# An antibody Fv on the helix and loop of a DUF1659 domain

A phenylalanine midway along a helix was the landmark of this site on a DUF1659 domain-containing protein from Secundilactobacillus, with small residues around it and a loop alongside. The structures and binding effects described here were predicted by a model, and none is an experimental finding.

Target: MNNLWKKTTLTVILHDEISDKPVKKSYGNVIQGFSTDAVDTFAQGLATLTGLTLDHVEATNVSTMAEI

Starting Fv: VH: QVQLVQSGAEVKKPGASVKVSCKASGYTPEGYFKSWVRQAPGQGIEWMGWIFWGIAFANYAQKVQGRVTMTTDRSTSTAYMDLRSLRSDDTAVYYCARGGFIQNGGGIFLDALGVWGQGTTVTVSS VL: DVVMTQSPLSLPVTLGQPASISCRSSQSLVHSNGHNEVNWFQQRPGQSPRRLIYKVPSYDSGVPDRFSGSGSGTDFTLKISRVEAEDVGFYYCMQSNPDTYTFGGGTKVEIK

The two are predicted to dock like this:
């Protein structure tokens, strides 16, 4: 049985310091072997432009378990 | 230095697909946006979407959602825009443009559509 | 979606005179950093668009001093203090947020 990658979703977890509430933004269509430097660039830029604080980024991977 | 070179003109029939390429040079594309816009003859500019290099997630304009796919090829530094189910009102010049986050003395800013390709004419006719 | 409404659609001007182009957004564009995410582009005849101003009130390097952007909230203006022959063409405003961009309808500047 093989673990076959199907898709990856990145969720940027931000914090609104004014409301003291989390803000989540999810992005699909992520390539396997994505660049962590590119993720950092995007997440930091997003946080700055929205005026939110970057908490962390989560990667969710979905794989199909199938027979060879 | 920074240059975006697009593929040549295309003539298509309604119902077909077109795939326009945009080759980047003079910089490392990882960590930048590649946006696609179009301009119909005698019309204004319409944004179609962007793809973020290194992650390859994309965000599409609602008008073309479901018909467009944007991809990248890291080995050739080339971005692609694939528009399907073509209609006569898809006739336009298609441009790619680079954007990204820039840092200067005032903080981080969005550099939206700062560098443009030369354009690719796509004609859809019976 | 944010709608950008540009006026006038056509702007004939005399060389050396000022020109003013208006752009109004359907929503406030002020970000927490105090800057507005409004861009202005110039498209000369037969050329690709080029950016003049990448955030209001700032402008790109190499843009002539006669171009200036102003405004905040929903109302934005591009001014040319003294129109030159090379300024002929179309001008577009565009809002840019991290997720989506919206262009105004364009303004044709021509010499009368």
């Amino acid at each position: 049985m093989n673990n076959l990658w199907k898709k990856t979703t990145l969720t940027v977890i931000l914090h609104d310091e004014i409301s003291d509430k989390p803000v989540k933004k999810s992005y699909g269509n992520v390539i396997q072997g994505f660049s962590t430097d590119a993720v950092d660039t995007f997440a930091q830029g997003l946080a700055t432009l929205t005026g939110l604080t970057l908490d962390h980024v989560e990667a969710t991977n979905v794989s199909t378990m199938a027979e060879i | 230095q920074v240059q975006l070179v697009q593929s040549g003109a295309e003539v298509k029939k309604p119902g077909a697909s077109v795939k326009v390429s945009c080759k980047a040079s003079g910089y490392t594309p990882e960590g930048y946006f590649k946006s696609w816009v179009r301009q119909a003859p005698g019309q204004g500019i319409e944004w179609m979407g962007w793809i973020f290099w290194g992650i390859a997630f994309a965000n599409y304009a609602q008008k073309v959602q479901g018909r467009v796919t944007m991809t990248t090829d890291r080995s050739t530094s080339t971005a692609y825009m694939d528009l399907r189910s073509l209609r006569s009102d898809d006739t336009a010049v298609y441009y790619c443009a680079r954007g990204g986050f820039i840092q200067n003395g005032g903080g981080i800013f969005l550099d939206a559509l700062g560098v443009w390709g030369q354009g690719t004419t796509v004609t859809v006719s019976s | 979606d944010v709608v950008m409404t540009q006026s006038p659609l056509s702007l004939p001007v005399t060389l050396g005179q000022p020109a003013s182009i208006s752009c109004r957004s359907s929503q406030s564009l002020v970000h927490s950093n105090g800057h507005n995410e409004v861009n202005w582009f110039q498209q000369r005849p037969g050329q690709s668009p080029r950016r003049l101003i990448y955030k209001v009130p700032s402008y790109d390097s190499g843009v002539p001093d006669r171009f200036s952007g102003s405004g905040s909230g929903t109302d934005f203006t591009l001014k040319i203090s003294r129109v030159e022959a090379e300024d002929v063409g179309f001008y577009y405003c565009m809002q840019s947020n991290p997720d989506t961009y919206t262009f105004g309808g364009g303004t044709k500047v021509e010499i009368k």

Heavy and light chain residues carry the prefixes H: and L:, target residues carry none, and numbering is sequential along each chain. The phenylalanine, Phe42, was initially contacted by H:Phe33, H:Trp50, H:Phe52, H:Phe57 and H:Phe101. Each mutant was built on and compared with the reference, the best design up to that point.

## The helix face under CDR-H1 and CDR-H3

The first mutant was H:G31L + H:F101P. H:Gly31 had grazed Ala38 and Thr41, while H:Phe101 lay across Thr41, Phe42, Gly45 and Leu49. The takeaway was that predicted binding deteriorated. The complex could not be placed reliably. Proline removes the ring and constrains the backbone, though the leucine may also have contributed.

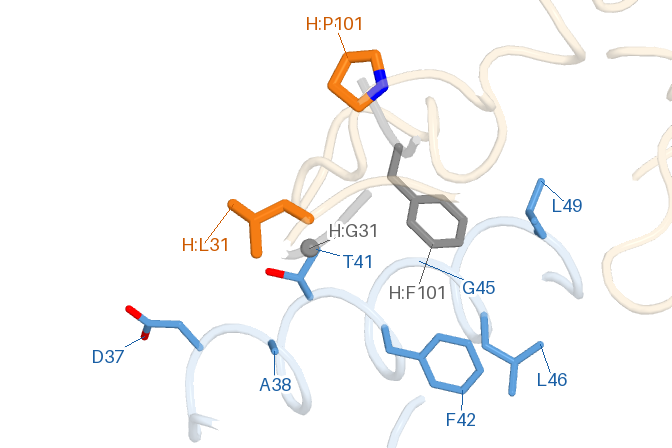
H:G31L and H:F101P near Ala38, Thr41, Phe42 and Leu49, with old side chains gray, new ones orange and target residues blue. These views use one predicted model apiece and draw its polar contacts as dashes; some don't hold up in repeat predictions, and the text doesn't count them.

H:F101S + L:S32Q changed the same phenylalanine, plus a serine that brushed Thr48 and Gly51. Predicted binding was far lower, again without a trustworthy pose. A helical glycine such as Gly45 leaves room for a flat ring, which serine probably could not replace.

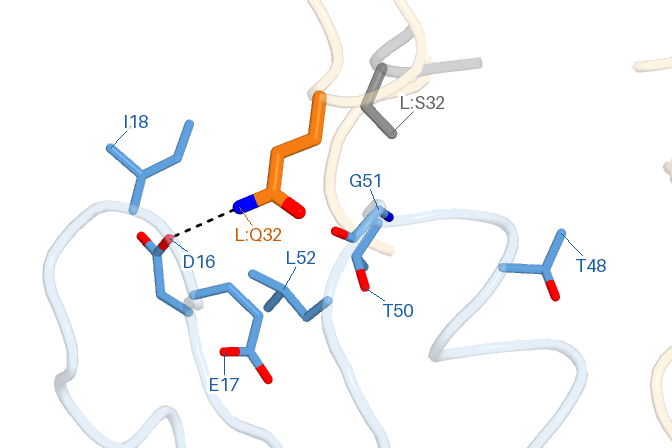
L:S32Q near Thr48, Thr50 and Gly51.

H:G31F + H:G107S replaced the glycine beside Ala38 and another with no stable target contact. Computed affinity rose, and this became the reference. H:Phe31 rested on Asp37 and Ala38, and H:Glu30 gained a hydrogen bond to Ser35, although H:Gly54 lost its backbone bond there and H:Ile55 left Val39. Covering the helix start plausibly helped, but the serine was never tested alone.

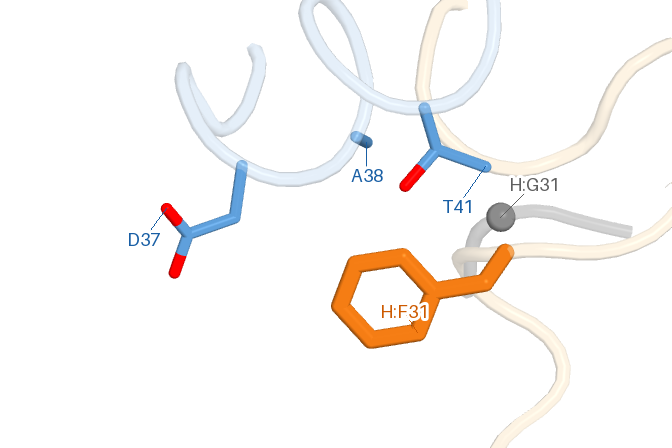
H:G31F beside Asp37, Ala38 and Thr41.

H:F31Y + H:F33L altered that new ring and one packed against Phe42. The model returned a loss in affinity. H:Tyr31 kept its predecessor's partners and added Thr41, but H:Leu33 had no lasting contact, and L:His31 stopped packing against Leu49. Leucine's shorter reach seemed the likelier cause.

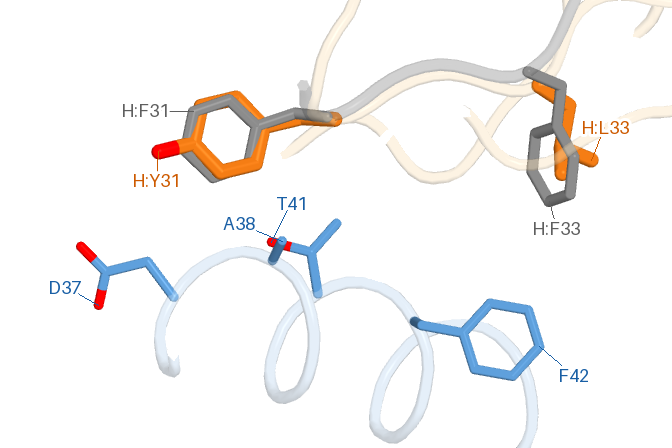
H:F31Y and H:F33L beside Asp37, Ala38, Thr41 and Phe42.

H:F101L + H:I108L exchanged the ring over Gly45 and an isoleucine then touching Gln44 and Thr48. Here, predicted binding weakened. H:Leu101 met Thr41, Gln44 and Gly45 but missed Phe42 and Leu49, and H:Leu108 only skimmed the helix. L:Asn33 picked up Gly51, while L:His31 lost its Leu49 packing. Hydrophobicity alone apparently did not replace the ring's span.

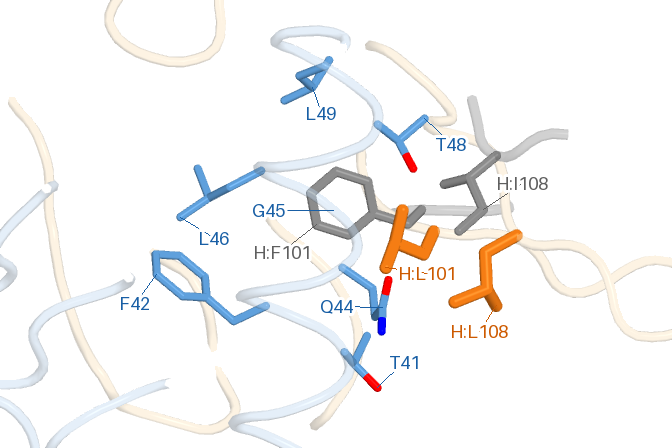
H:F101L and H:I108L along the helix from Thr41 to Leu49.

## CDR-H2 and the Lys25–Tyr27 edge

In H:F52I + H:L110E, the original residues had covered Ala38 and Phe42, and Leu49, respectively. Binding was predicted to be much lower, and no dependable pose emerged. Burying a carboxylate against leucine would be costly, possibly compounding the loss of the ring.

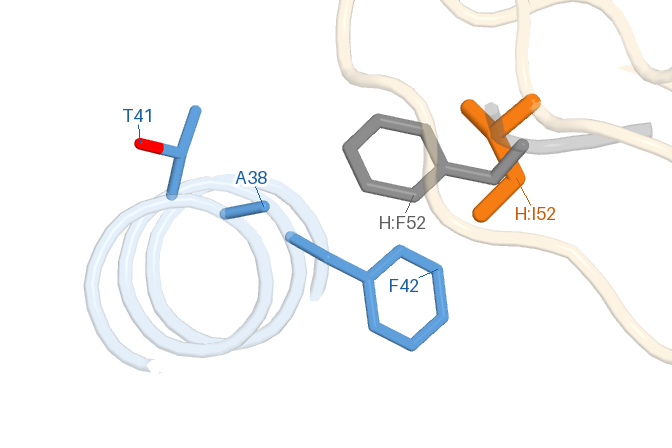
H:F52I beside Ala38, Thr41 and Phe42.

Next came H:F31V + H:A56G + H:N104K + L:D99E. H:Phe31 had rested on Asp37 and Ala38, and H:Ala56 on Ile31. Neither H:Asn104 nor L:Asp99 held a stable contact, though the aspartate had paired with Lys25 in the starting design. Predicted affinity rose, and all four mutations were kept.

L:Glu99 formed a salt bridge with Lys25 and a hydrogen bond to Tyr27, and H:Val31 sat on Ala38 and Thr41. H:Gly56 lay lightly along Gly28 to Ile31, while H:Lys104 engaged nothing consistently. H:Trp50 gained Tyr27, H:Ile55 traded Leu10 for Ala38, and H:Gly54 recovered its Ser35 bond. CDR-H2 may have settled more comfortably, but no single mutation could be credited.

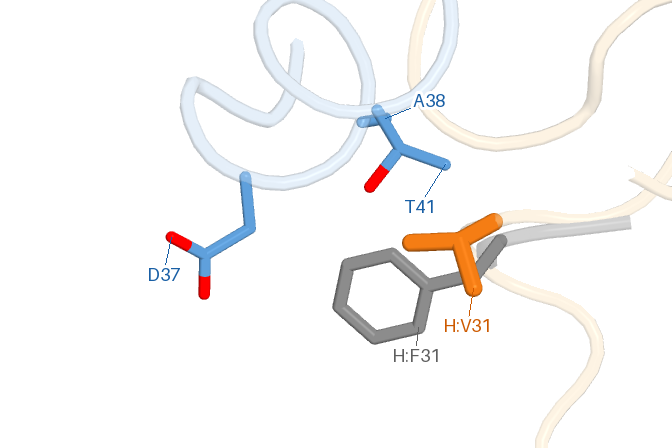
H:F31V beside Asp37, Ala38 and Thr41.

H:F52I + H:G114P replaced the ring then spanning Ala38, Thr41 and Phe42, and a glycine without regular target contact. Against the target, the model showed a loss in affinity. H:Ile52 retained only Phe42, and its neighbours loosened: H:Trp50 lost Tyr27, H:Ile55 lost Phe42 and H:Phe57 lost Leu10. The ring may have braced this cluster, although proline could have acted indirectly.

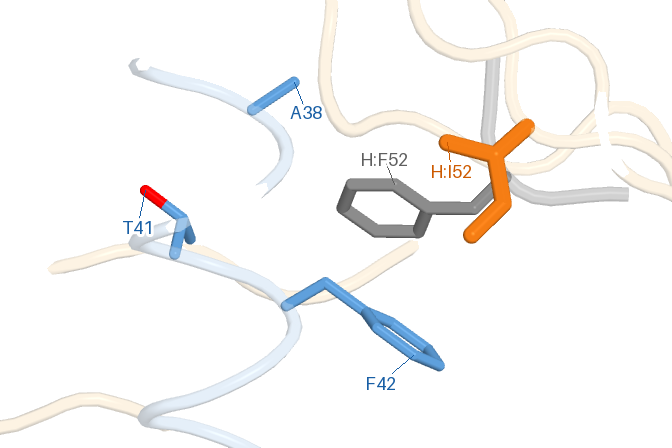
H:F52I against Ala38, Thr41 and Phe42.

H:E30N + H:F57A + H:A58T + L:H31I touched both ends of the site. H:Glu30 had contacted Ser35, and H:Phe57 had nestled among Leu10, Tyr27, Val30 and Phe42. H:Ala58 lay on Asn29 with a backbone bond to Gly28, and L:His31 packed against Leu49 and hydrogen-bonded to its backbone. The upshot was poorer predicted binding. H:Thr58 preserved its contacts, but H:Asn30 disengaged, H:Ala57 and L:Ile31 made only glancing contact, and H:Arg74 lost a bond to the Gly33 backbone. The emptied hydrophobic pocket was one of several plausible causes.

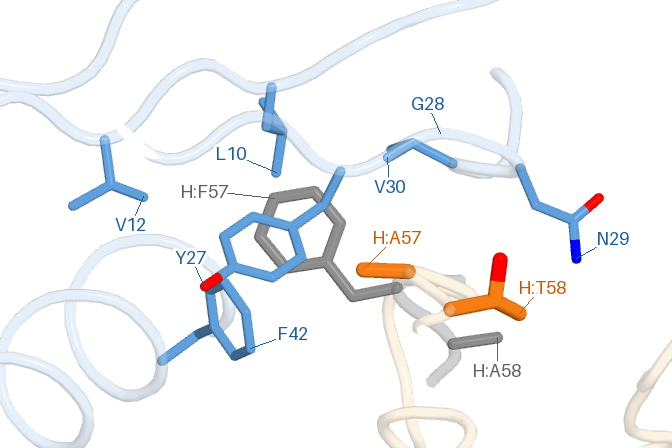
H:F57A and H:A58T near Leu10, Tyr27, Gly28, Asn29, Val30 and Phe42.

H:F52L + L:E99R changed the ring beside Ala38 and the glutamate holding Lys25 and Tyr27. Modelled binding was far lower, and the docking was uncertain. Arginine would be expected to repel Lys25, on top of another aliphatic replacement at H:52.

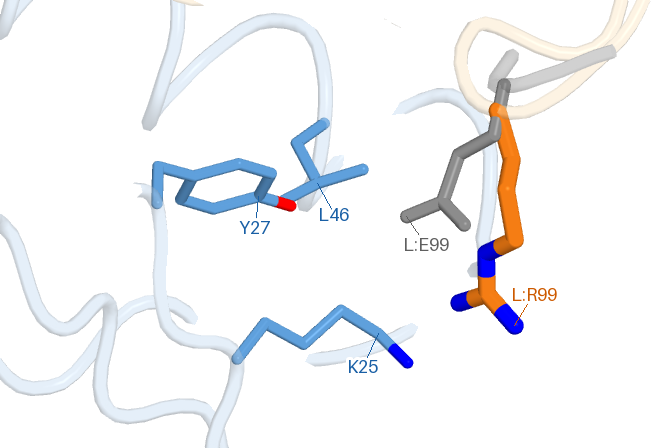
L:E99R near Lys25, Tyr27 and Leu46.

## The Asn29 loop and the helix rim

H:A58V + H:I108V replaced the alanine against Gly28 and Asn29 and the isoleucine then on Gly45 and Thr48. Predicted affinity rose, making this the reference. H:Val58 kept Asn29 without the Gly28 bond, and H:Val108 kept only Thr48. The contacts did not explain the gain.

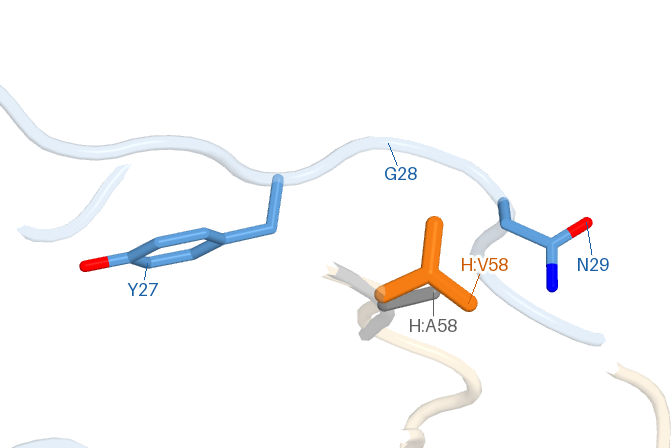
H:A58V beside Tyr27, Gly28 and Asn29.

H:F57M + L:N97R changed the ring in the Leu10, Tyr27, Val30 and Phe42 pocket, plus an asparagine with no settled partner. The computed result was a loss in affinity. H:Met57 reached Tyr27 and Phe42 only, H:Ile55 slipped off Phe42, and L:Arg97 found no partner either. Like alanine, methionine probably underfilled the pocket.

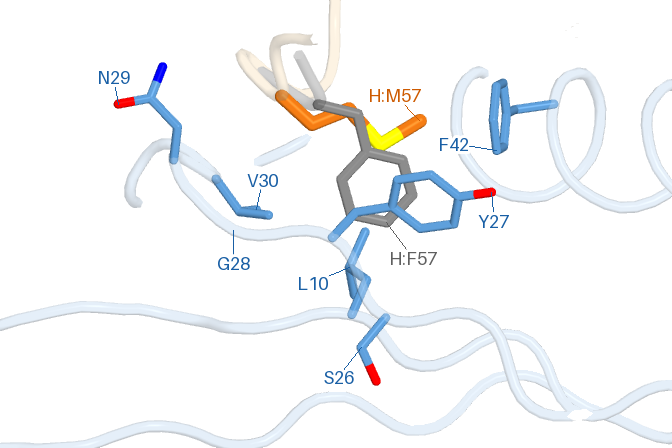
H:F57M among Leu10, Tyr27, Val30 and Phe42.

H:Q103R + L:N97R involved two residues lacking persistent target contacts. In sum, predicted binding deteriorated. H:Arg103 hydrogen-bonded to Gln44 and L:Arg97 stayed unengaged, so the contacts offered no clear reason.

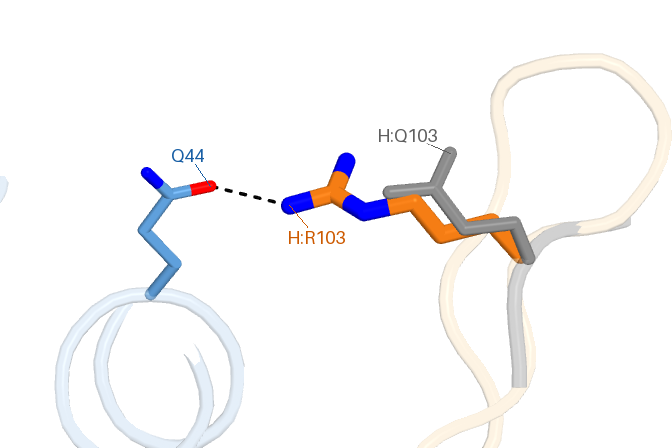
H:Q103R beside Gln44.

H:Q103R + L:H31I combined the same glutamine mutation with replacement of the histidine bonded to Leu49. Predicted binding was far lower. H:Arg103 made a salt bridge with Asp40 and a hydrogen bond to Thr41, but L:Ile31 merely grazed Leu49. H:Val31 lost Thr41, H:Trp50 lost Tyr27 and H:Val108 lost Thr48. Isoleucine's side chain cannot donate a hydrogen bond, and losing this anchor at the helix end may have shifted the Fv.

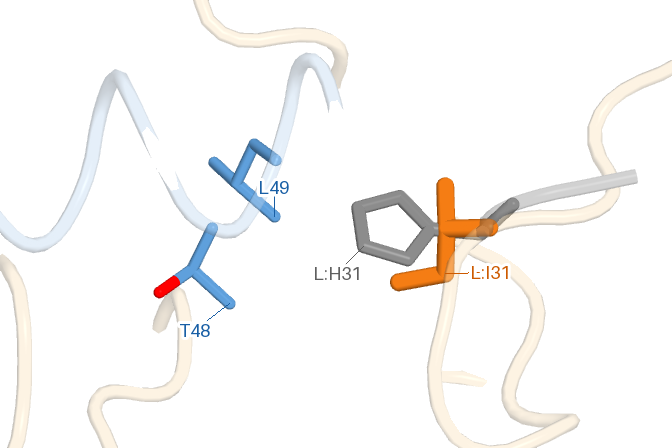
L:H31I beside Thr48 and Leu49.

L:H35D + L:E99D changed a histidine with no stable contact and the glutamate paired with Lys25 and Tyr27. Computed affinity stayed about level, and the reference was retained. L:Asp35 remained unengaged, while L:Asp99 reproduced the salt bridge, hydrogen bond and packing. The carboxylate evidently mattered more than its reach.

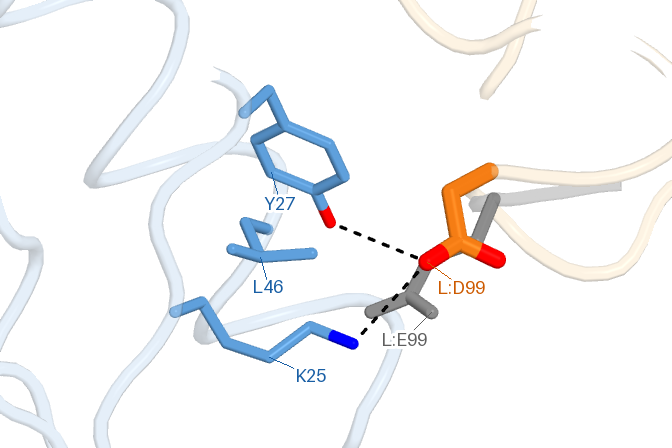
L:E99D near Lys25, Tyr27 and Leu46.

## The whole interface

The best design was the H:A58V + H:I108V mutant, which differed from the start by H:G31V + H:A56G + H:A58V + H:N104K + H:G107S + H:I108V + L:D99E. Its predicted binding was far better than the starting Fv's, and its interface was modelled with confidence.

Final Fv: VH: QVQLVQSGAEVKKPGASVKVSCKASGYTPEVYFKSWVRQAPGQGIEWMGWIFWGIGFVNYAQKVQGRVTMTTDRSTSTAYMDLRSLRSDDTAVYYCARGGFIQKGGSVFLDALGVWGQGTTVTVSS VL: DVVMTQSPLSLPVTLGQPASISCRSSQSLVHSNGHNEVNWFQQRPGQSPRRLIYKVPSYDSGVPDRFSGSGSGTDFTLKISRVEAEDVGFYYCMQSNPETYTFGGGTKVEIK

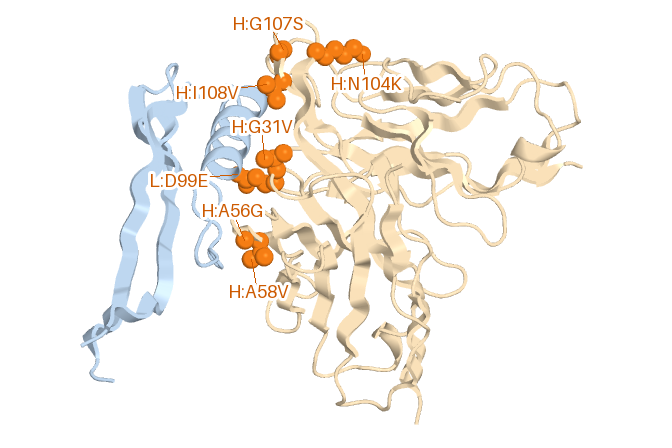
The final complex, with the target pale blue, the binder pale orange and side chains that differ from the start as orange spheres.

The predictions favored an aromatic collar around Phe42: phenylalanines at H:33, H:52, H:57 and H:101, alongside the unvaried H:Trp50. Every mutant replacing one of those phenylalanines fared worse, though always with other mutations present. Leu49 was best served by the nonpolar H:Leu110 and L:Pro98, with L:His31 donating to its backbone. Lys25 and Tyr27 suited either acidic residue at L:99.

Around this core, the preferred design had compact valines at H:31, H:58 and H:108, while the backbone of H:Gly54, H:Ile55 and H:Gly56 bonded to Ser35, Ile31 and Asn29. The predictions argued against smaller or aliphatic substitutes for the rings, an acid against Leu49, isoleucine at L:31, and arginine at L:97, L:99 or H:103, even where the last made new polar contacts.